# Editing a nanobody against a DUF4259 protein

An arginine on a loop near the start of the target chain stood out in a site rich in acidic residues. The target was a DUF4259 domain-containing protein from Intrasporangiaceae, possibly just one domain of it, and the binder was a nanobody.

Target sequence: MARVRTGPFENDDALDFLDQLEEAEPAERPVRVLRALRRVVGTEEYIDAPVMAEAVAAAAVVAASEDPEAVVGERYLPPWLDSDPLDVDEELEELASQALHRALRPDQNEWWELWEEAAATDDVTEVVSRYLEVFGD

Starting nanobody: QVQLQESGGGLVQAGGSLRLSCAASGTISINYMAGWYRQAPGKEREFVATIRSNGKTYYADSVKGRFTISRDNAKNTVYLQMNSLKPEDTAVYYCAVDSGGVISTEYWGQGTQVTVSS

Computed backbone of the complex, before any changes:
């Protein structure tokens, strides 16, 4: 029996990003998260699926740092996120929210195209919306 | 057709050990990500352990230090060594294998019963 996994950490691009955060100095983590988010926020260019997957994972890290309940049940939750959450300021929170809203827009978005091909856009939208609720959206 | 086959379950006394195996066949490869989950009667299925393509392992807090996930890529088989078993470990244990990629497909085995008596 097979099904598509919709969680933000349930793919190689997300997990490679999380490994990079784990290996980085804790003070570098917010900068790396901001960089991942900025690659999808405010661009008019086509966004490749790995770039969006990384941004979605980055936004989930921000959400989990504010509300650990947001990631309850996530399978590949990195252990450092529990012990060493990000210090989330207003800019980081706003960028995370904007990145997740961008992920759900179909235009110029390879990540969304893949979910359409998998016939799973409703499922992934439900997951992303749960994270947006952390940000008051 | 059955593409993931769990084995090694059974009845064991508390404090004992069991080793579960999950053999993948057909086009399914355990080289990407493979893991174990369990479901006790009346409870939701819960994560136990996973191993990634790069060998990194993840464990639920409830099993850390007692369970070890490993794999044999040549045999396309993933293992769960369960030590210091407790009655609360009683459950059906399921093997799960992920295809990997940005969109990941997950395949599940039929499950094997583990019963730990006091």

All structures and binding outcomes described here were computed, not measured. Residues are numbered sequentially along each chain, not by an antibody scheme.

At the start, the binder's CDR3 paired with the backbone of that arginine, target Arg5, and reached target Leu114 and Trp115, while CDR2 faced an acidic helix. Each step edited the best nanobody so far, called the reference, and was compared with it.

## Step 1: V102S

Binder Val102, in CDR3, rested against target Ala49, Pro50, Ala53 and Leu114. Changing it to serine had a positive predicted effect, and the variant became the reference.

Ser102 still touched Ala49 and added hydrogen bonds to target Asp13 and, through its backbone, Asn11. A small hydroxyl group probably suited this partly polar spot better than valine's hydrocarbon.

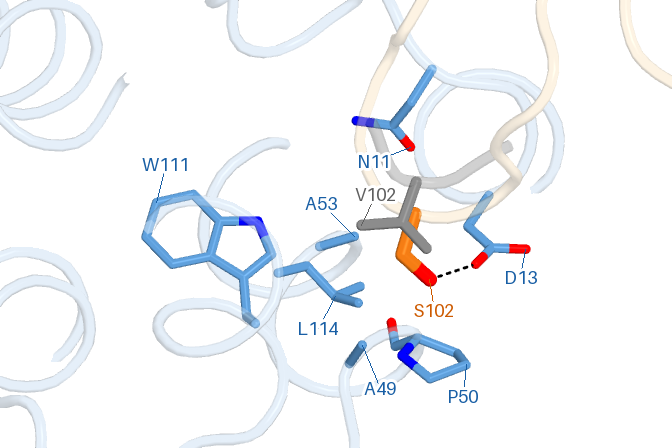
V102S near target Asn11, Asp13 and Ala49, with the old side chain gray, the new one orange and target residues blue. Here and below, any dashes link polar atoms that lie close in one sampled model; some don't hold up in repeat predictions, and the text doesn't count them.

## Step 2: R52F, Y58F and S104W

In CDR2, Arg52 formed salt bridges with target Asp12, Asp16 and Asp19, and Tyr58 leaned on target Tyr76. In CDR3, Ser104 hydrogen-bonded to target Arg5. The predicted effect was strongly negative, so the reference stayed.

The variant could not be placed reliably. Losing the arginine's charge or crowding position 104 may have been responsible.

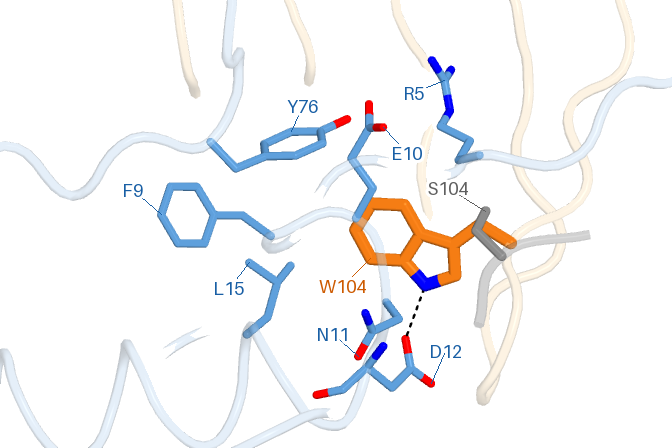
S104W with target Arg5, Phe9 and Glu10.

## Step 3: S102G and I103V

Binder Ser102 bonded to target Asn11 and Asp13, while neighbouring Ile103 lay against target Leu114 and Trp115. Shortening both gave a negative predicted effect, and neither edit was kept.

Gly102 only grazed its partners, and Val103 retained Leu114 but lost Trp115. Either the missing hydroxyl or the smaller hydrophobic surface could explain the result.

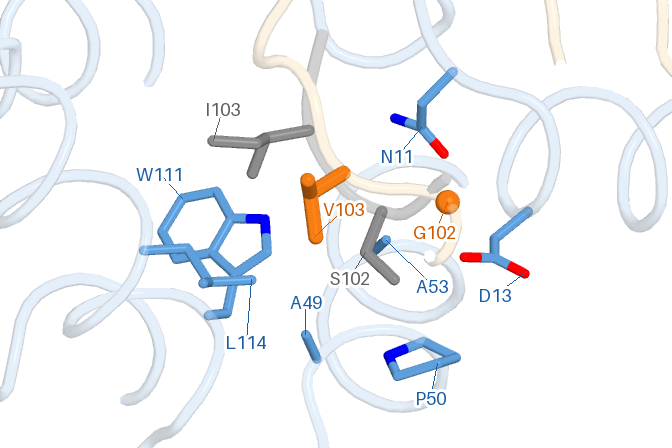
S102G and I103V with target Asn11, Asp13 and Leu114.

## Step 4: T50I and I103L

Thr50 in CDR2 hydrogen-bonded to target Tyr76, and binder Ile103 covered target Leu114 and Trp115. This pair was dropped after a large negative predicted effect.

No trustworthy complex emerged. Isoleucine cannot make threonine's hydrogen bond and leucine branches differently from isoleucine, but this step could not separate the two.

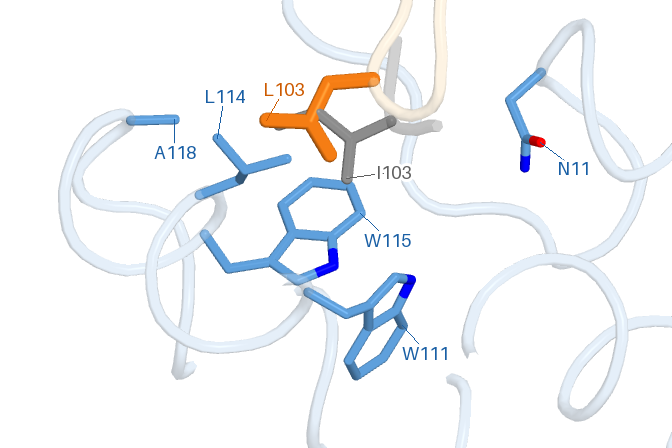
I103L with target Trp111, Leu114 and Trp115.

## Step 5: G101Y, S102Y and S104Q

Gly101 in CDR3 made backbone hydrogen bonds with target Asp12 and Asp13, and the two serines held target Asn11, Asp13 and Arg5. Together the edits had a strongly negative predicted effect and were discarded.

The binding geometry was left uncertain. Two aromatic rings may have been too bulky where the loop ran so close to the target.

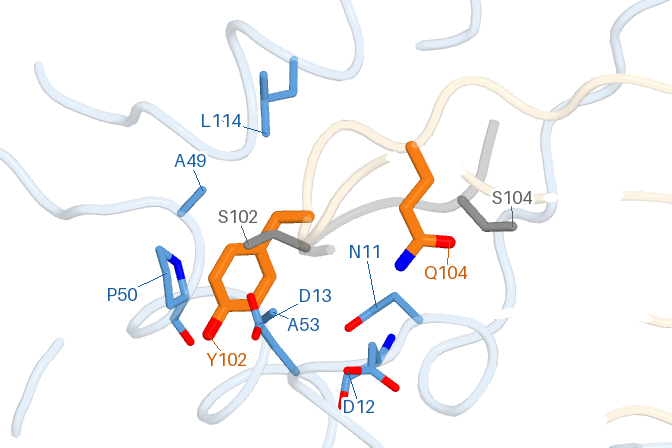
S102Y and S104Q laid onto the reference pose, with target Asn11, Asp12 and Asp13.

## Step 6: R52H, Y58K and G101H

Binder Arg52 engaged three target aspartates, Tyr58 touched target Tyr76, and Gly101 paired with the target backbone. The reference held, as the predicted effect was negative by a wide margin.

His101 preserved the backbone bonds, but His52 only brushed target Leu15 and Asp19, and Lys58 found no lasting partner. The lost salt bridges were a plausible cause, though not an isolated one.

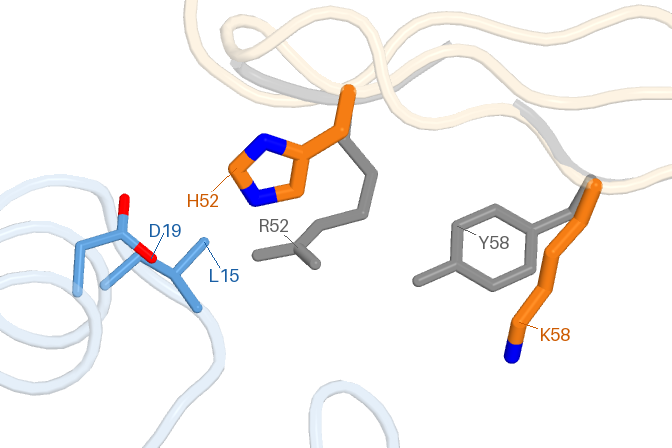
R52H and Y58K with target Leu15 and Asp19, the old binder laid onto the new pose.

## Step 7: Y58D, G100T and T105F

Binder Tyr58 sat against target Tyr76. In CDR3, Gly100 had no consistent contact, and Thr105 skimmed target Arg3, Val4 and Ala118. The predicted effect was positive, and all three edits entered the reference.

Phe105 settled against target Ala2, Val4 and Ala118, Thr100 reached target Leu114, and Asp58 lightly touched target Arg75 and Tyr76. Filling loosely occupied space probably helped, although no single edit could be credited.

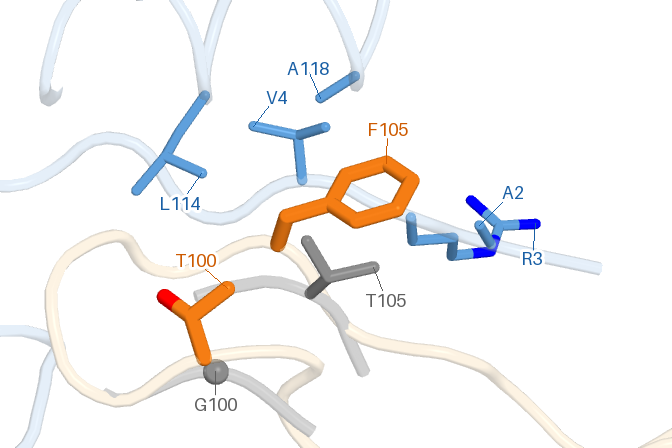
T105F and G100T with target Ala2, Val4, Leu114 and Ala118.

## Step 8: S102W, F105Y and E106I

Binder Ser102 bonded to target Asp13, and Phe105 covered a nonpolar patch. Glu106, also in CDR3, paired with the backbone of target Arg3 and formed a salt bridge with Arg5. A strongly negative predicted effect left the reference unchanged.

The new contacts could not be read with confidence. Tryptophan's bulk in the serine's niche was a likely obstacle.

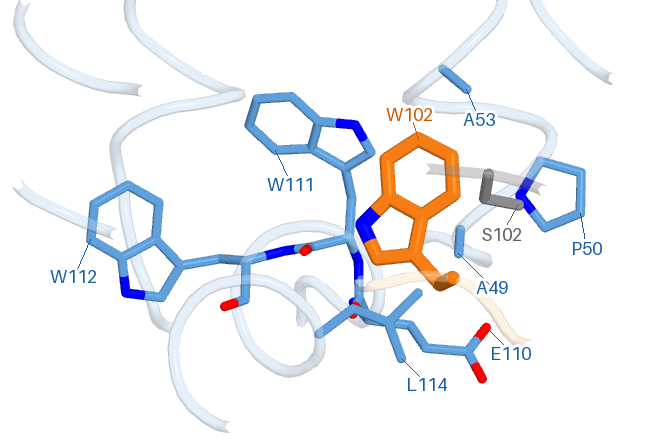
S102W laid onto the reference pose, with target Ala49, Pro50, Trp111 and Leu114.

## Step 9: S102T

This edit added one methyl group to binder Ser102, which contacted target Asp13 and Ala49. The predicted effect was negative, and serine stayed.

Thr102 kept both contacts, bonded to target Asn11 through its backbone and touched Leu114. These contacts did not explain the decline, though a branched side chain may have fitted less comfortably.

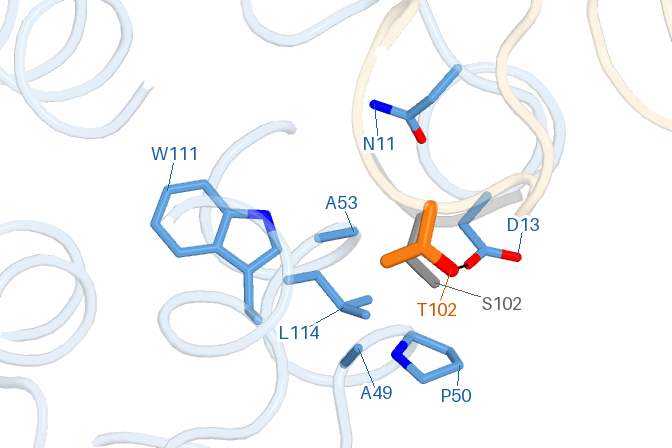
S102T with target Asn11, Asp13, Ala49 and Leu114.

## Step 10: E106V

Binder Glu106 held target Arg3 by a backbone bond and Arg5 by charge and packing. With valine, the predicted effect was roughly neutral, and the reference was retained.

Val106 still lay against Arg5 but made neither polar interaction. The salt bridge therefore seemed dispensable, as charge pairs exposed to water often are.

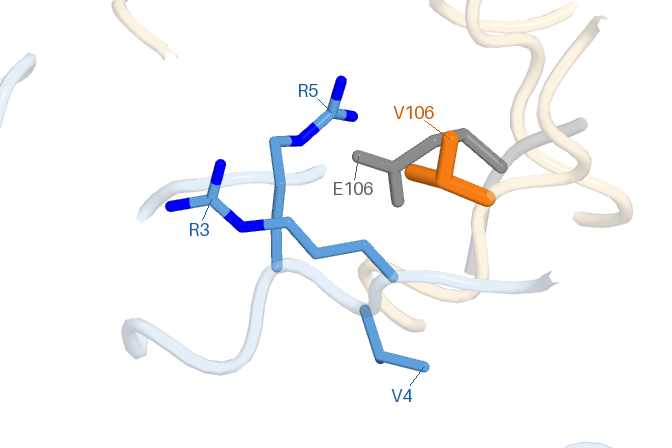
E106V with target Arg3, Val4 and Arg5.

## Step 11: R52G, S53L and S104P

In CDR2, Arg52 bridged to target Asp16 and Asp19, and Ser53 hydrogen-bonded to target Asp12. Binder Ser104 paired with the backbone of target Arg5. The predicted effect proved strongly negative, and nothing was carried forward.

Gly52 lost the salt bridges, while Leu53 kept a backbone bond to Asp12 but lost the side-chain one. Pro104, which has no amide hydrogen to donate, left Arg5 for target Thr6, Glu10 and Trp115. Any of these losses could have contributed.

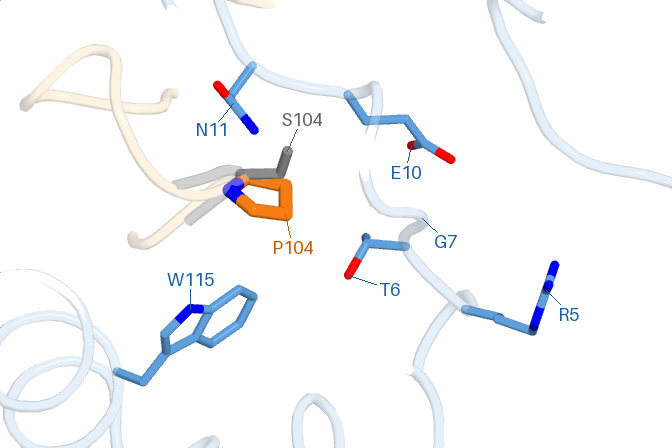
S104P with target Arg5, Thr6, Glu10 and Trp115.

## Step 12: I103L

Binder Ile103 nestled among target Trp111, Leu114 and Trp115. Swapping it for its isomer produced a large negative predicted effect, so isoleucine remained.

No dependable pose was found. Since size and hydrophobicity hardly changed, the patch probably required isoleucine's shape. This edit might also have been enough to account for step 4.

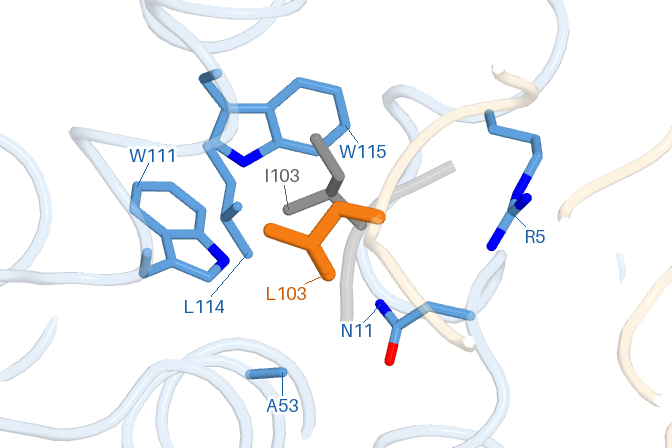
I103L among target Asn11, Trp111, Leu114 and Trp115.

## Step 13: S99R and E106L

Ser99 in CDR3 had no stable partner on the target, while binder Glu106 engaged target Arg3 and Arg5. The pair had a positive predicted effect and joined the reference.

Leu106 kept the backbone bond to Arg3 and also packed against that residue. Framework Arg45 and Trp108 gained contact with target Met1. Arg99 made no persistent contact, but both edits raised the binder's net charge, which may have suited this acidic target. Their separate contributions remained unknown.

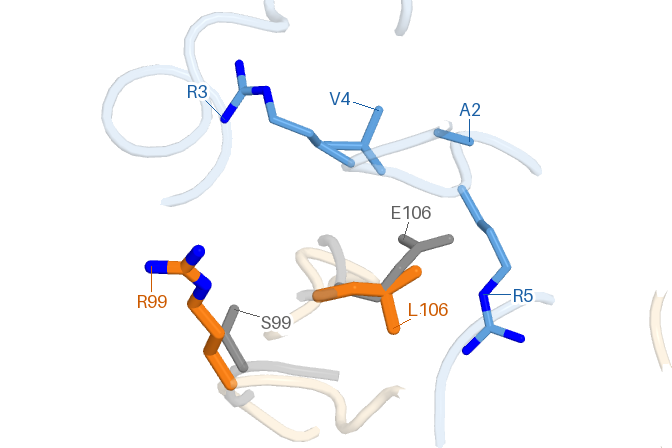
E106L and S99R with target Ala2, Arg3, Val4 and Arg5.

## Step 14: R52F, N54Q and S102D

Binder Arg52 paired with target Asp16 and Asp19, which Asn54 in the same loop scarcely reached. Binder Ser102 bonded to target Asn11 and Asp13. The predicted effect was sharply negative, and the edits were set aside.

The modelled complex was too uncertain to interpret. Removing a positive charge and adding a negative one, both beside target aspartates, probably worked against it.

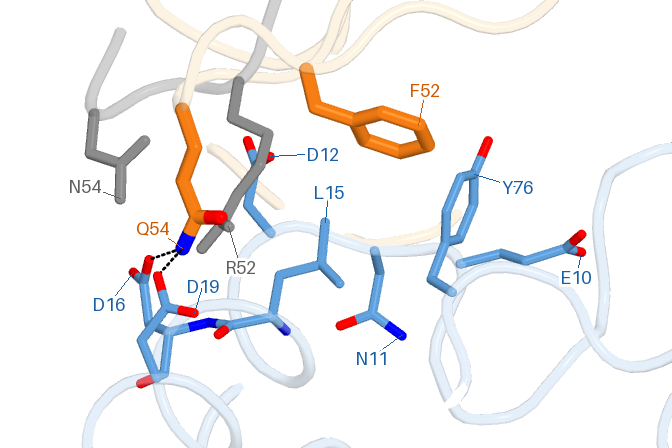
R52F and N54Q with target Leu15, Asp16 and Asp19.

## Step 15: S102N

Binder Ser102, in contact with target Asn11, Asp13 and Ala49, became a larger polar residue. Asparagine's predicted effect was strongly negative, and the reference stood.

Asn102 kept those contacts and added target Pro50 and Leu114, so its contacts alone gave no explanation. As with threonine, extra volume may have strained the fit.

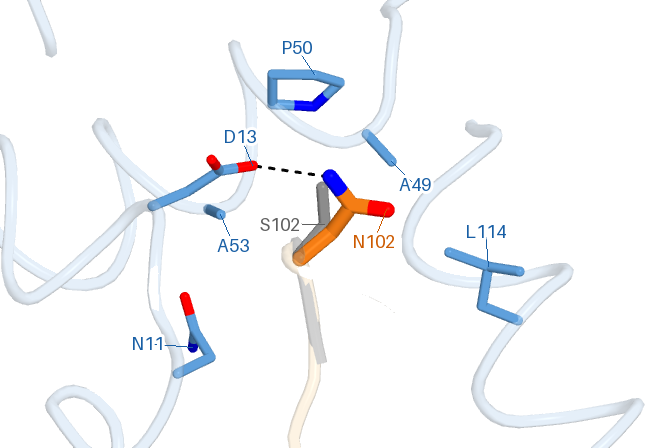
S102N with target Asn11, Asp13, Pro50 and Leu114.

## Step 16: S102I and S104Y

Binder Ser102 hydrogen-bonded to target Asn11 and Asp13, and Ser104 to target Arg5. Replacing both brought a large negative predicted effect, and the serines were kept.

Ile102 touched target Ala49 and Leu114 without hydrogen bonding. Tyr104 spread over target Val4, Arg5 and Ala118 and bonded to the Leu114 backbone, but lost the pairing with Arg5. Binder Gly101 also lost its bond to Asp13, suggesting that the added bulk displaced the loop.

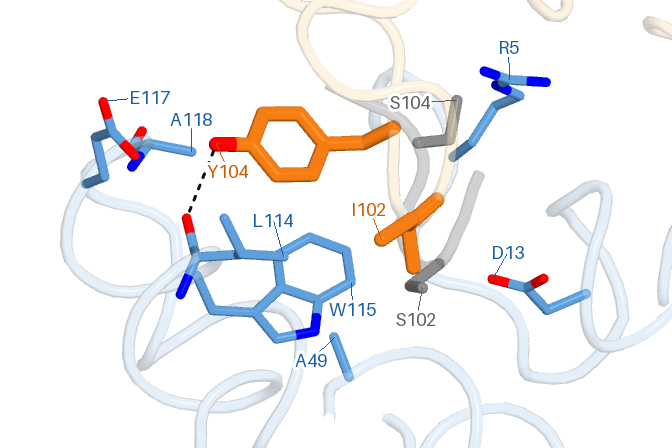
S104Y and S102I with target Arg5, Ala49, Leu114 and Ala118.

## What the target wants from a binder

The best design came from step 13. It carried Y58D, S99R, G100T, V102S, T105F and E106L, whose combined predicted effect relative to the start was strongly positive, and its interface was modelled with confidence.

Final nanobody: QVQLQESGGGLVQAGGSLRLSCAASGTISINYMAGWYRQAPGKEREFVATIRSNGKTDYADSVKGRFTISRDNAKNTVYLQMNSLKPEDTAVYYCAVDRTGSISFLYWGQGTQVTVSS

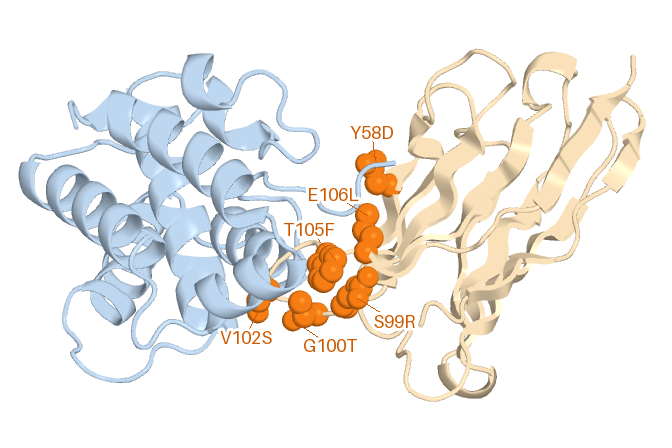
The final complex, with the target pale blue, the binder pale orange and side chains that differ from the start as orange spheres.

The predictions favored a closely fitted CDR3, with backbone bonds from binder positions 101, 104 and 106 to target Asp12, Asp13, Arg5 and Arg3. They preferred a small serine at 102, beside target Asp13, and isoleucine at 103, against target Trp111, Leu114 and Trp115. Hydrophobic side chains at 105 and 106 suited the target's N-terminal stretch, and binder Asp58 ultimately formed a salt bridge with target Arg75, though each arrived with other edits.

In CDR2, the predictions favored keeping Arg52 opposite target Asp16 and Asp19. Every variant that replaced it, or Ser104 in CDR3, fared far worse, although neither was changed alone. The clearest things to avoid were leucine at 103 and side chains larger than serine at 102, even those that made more contacts.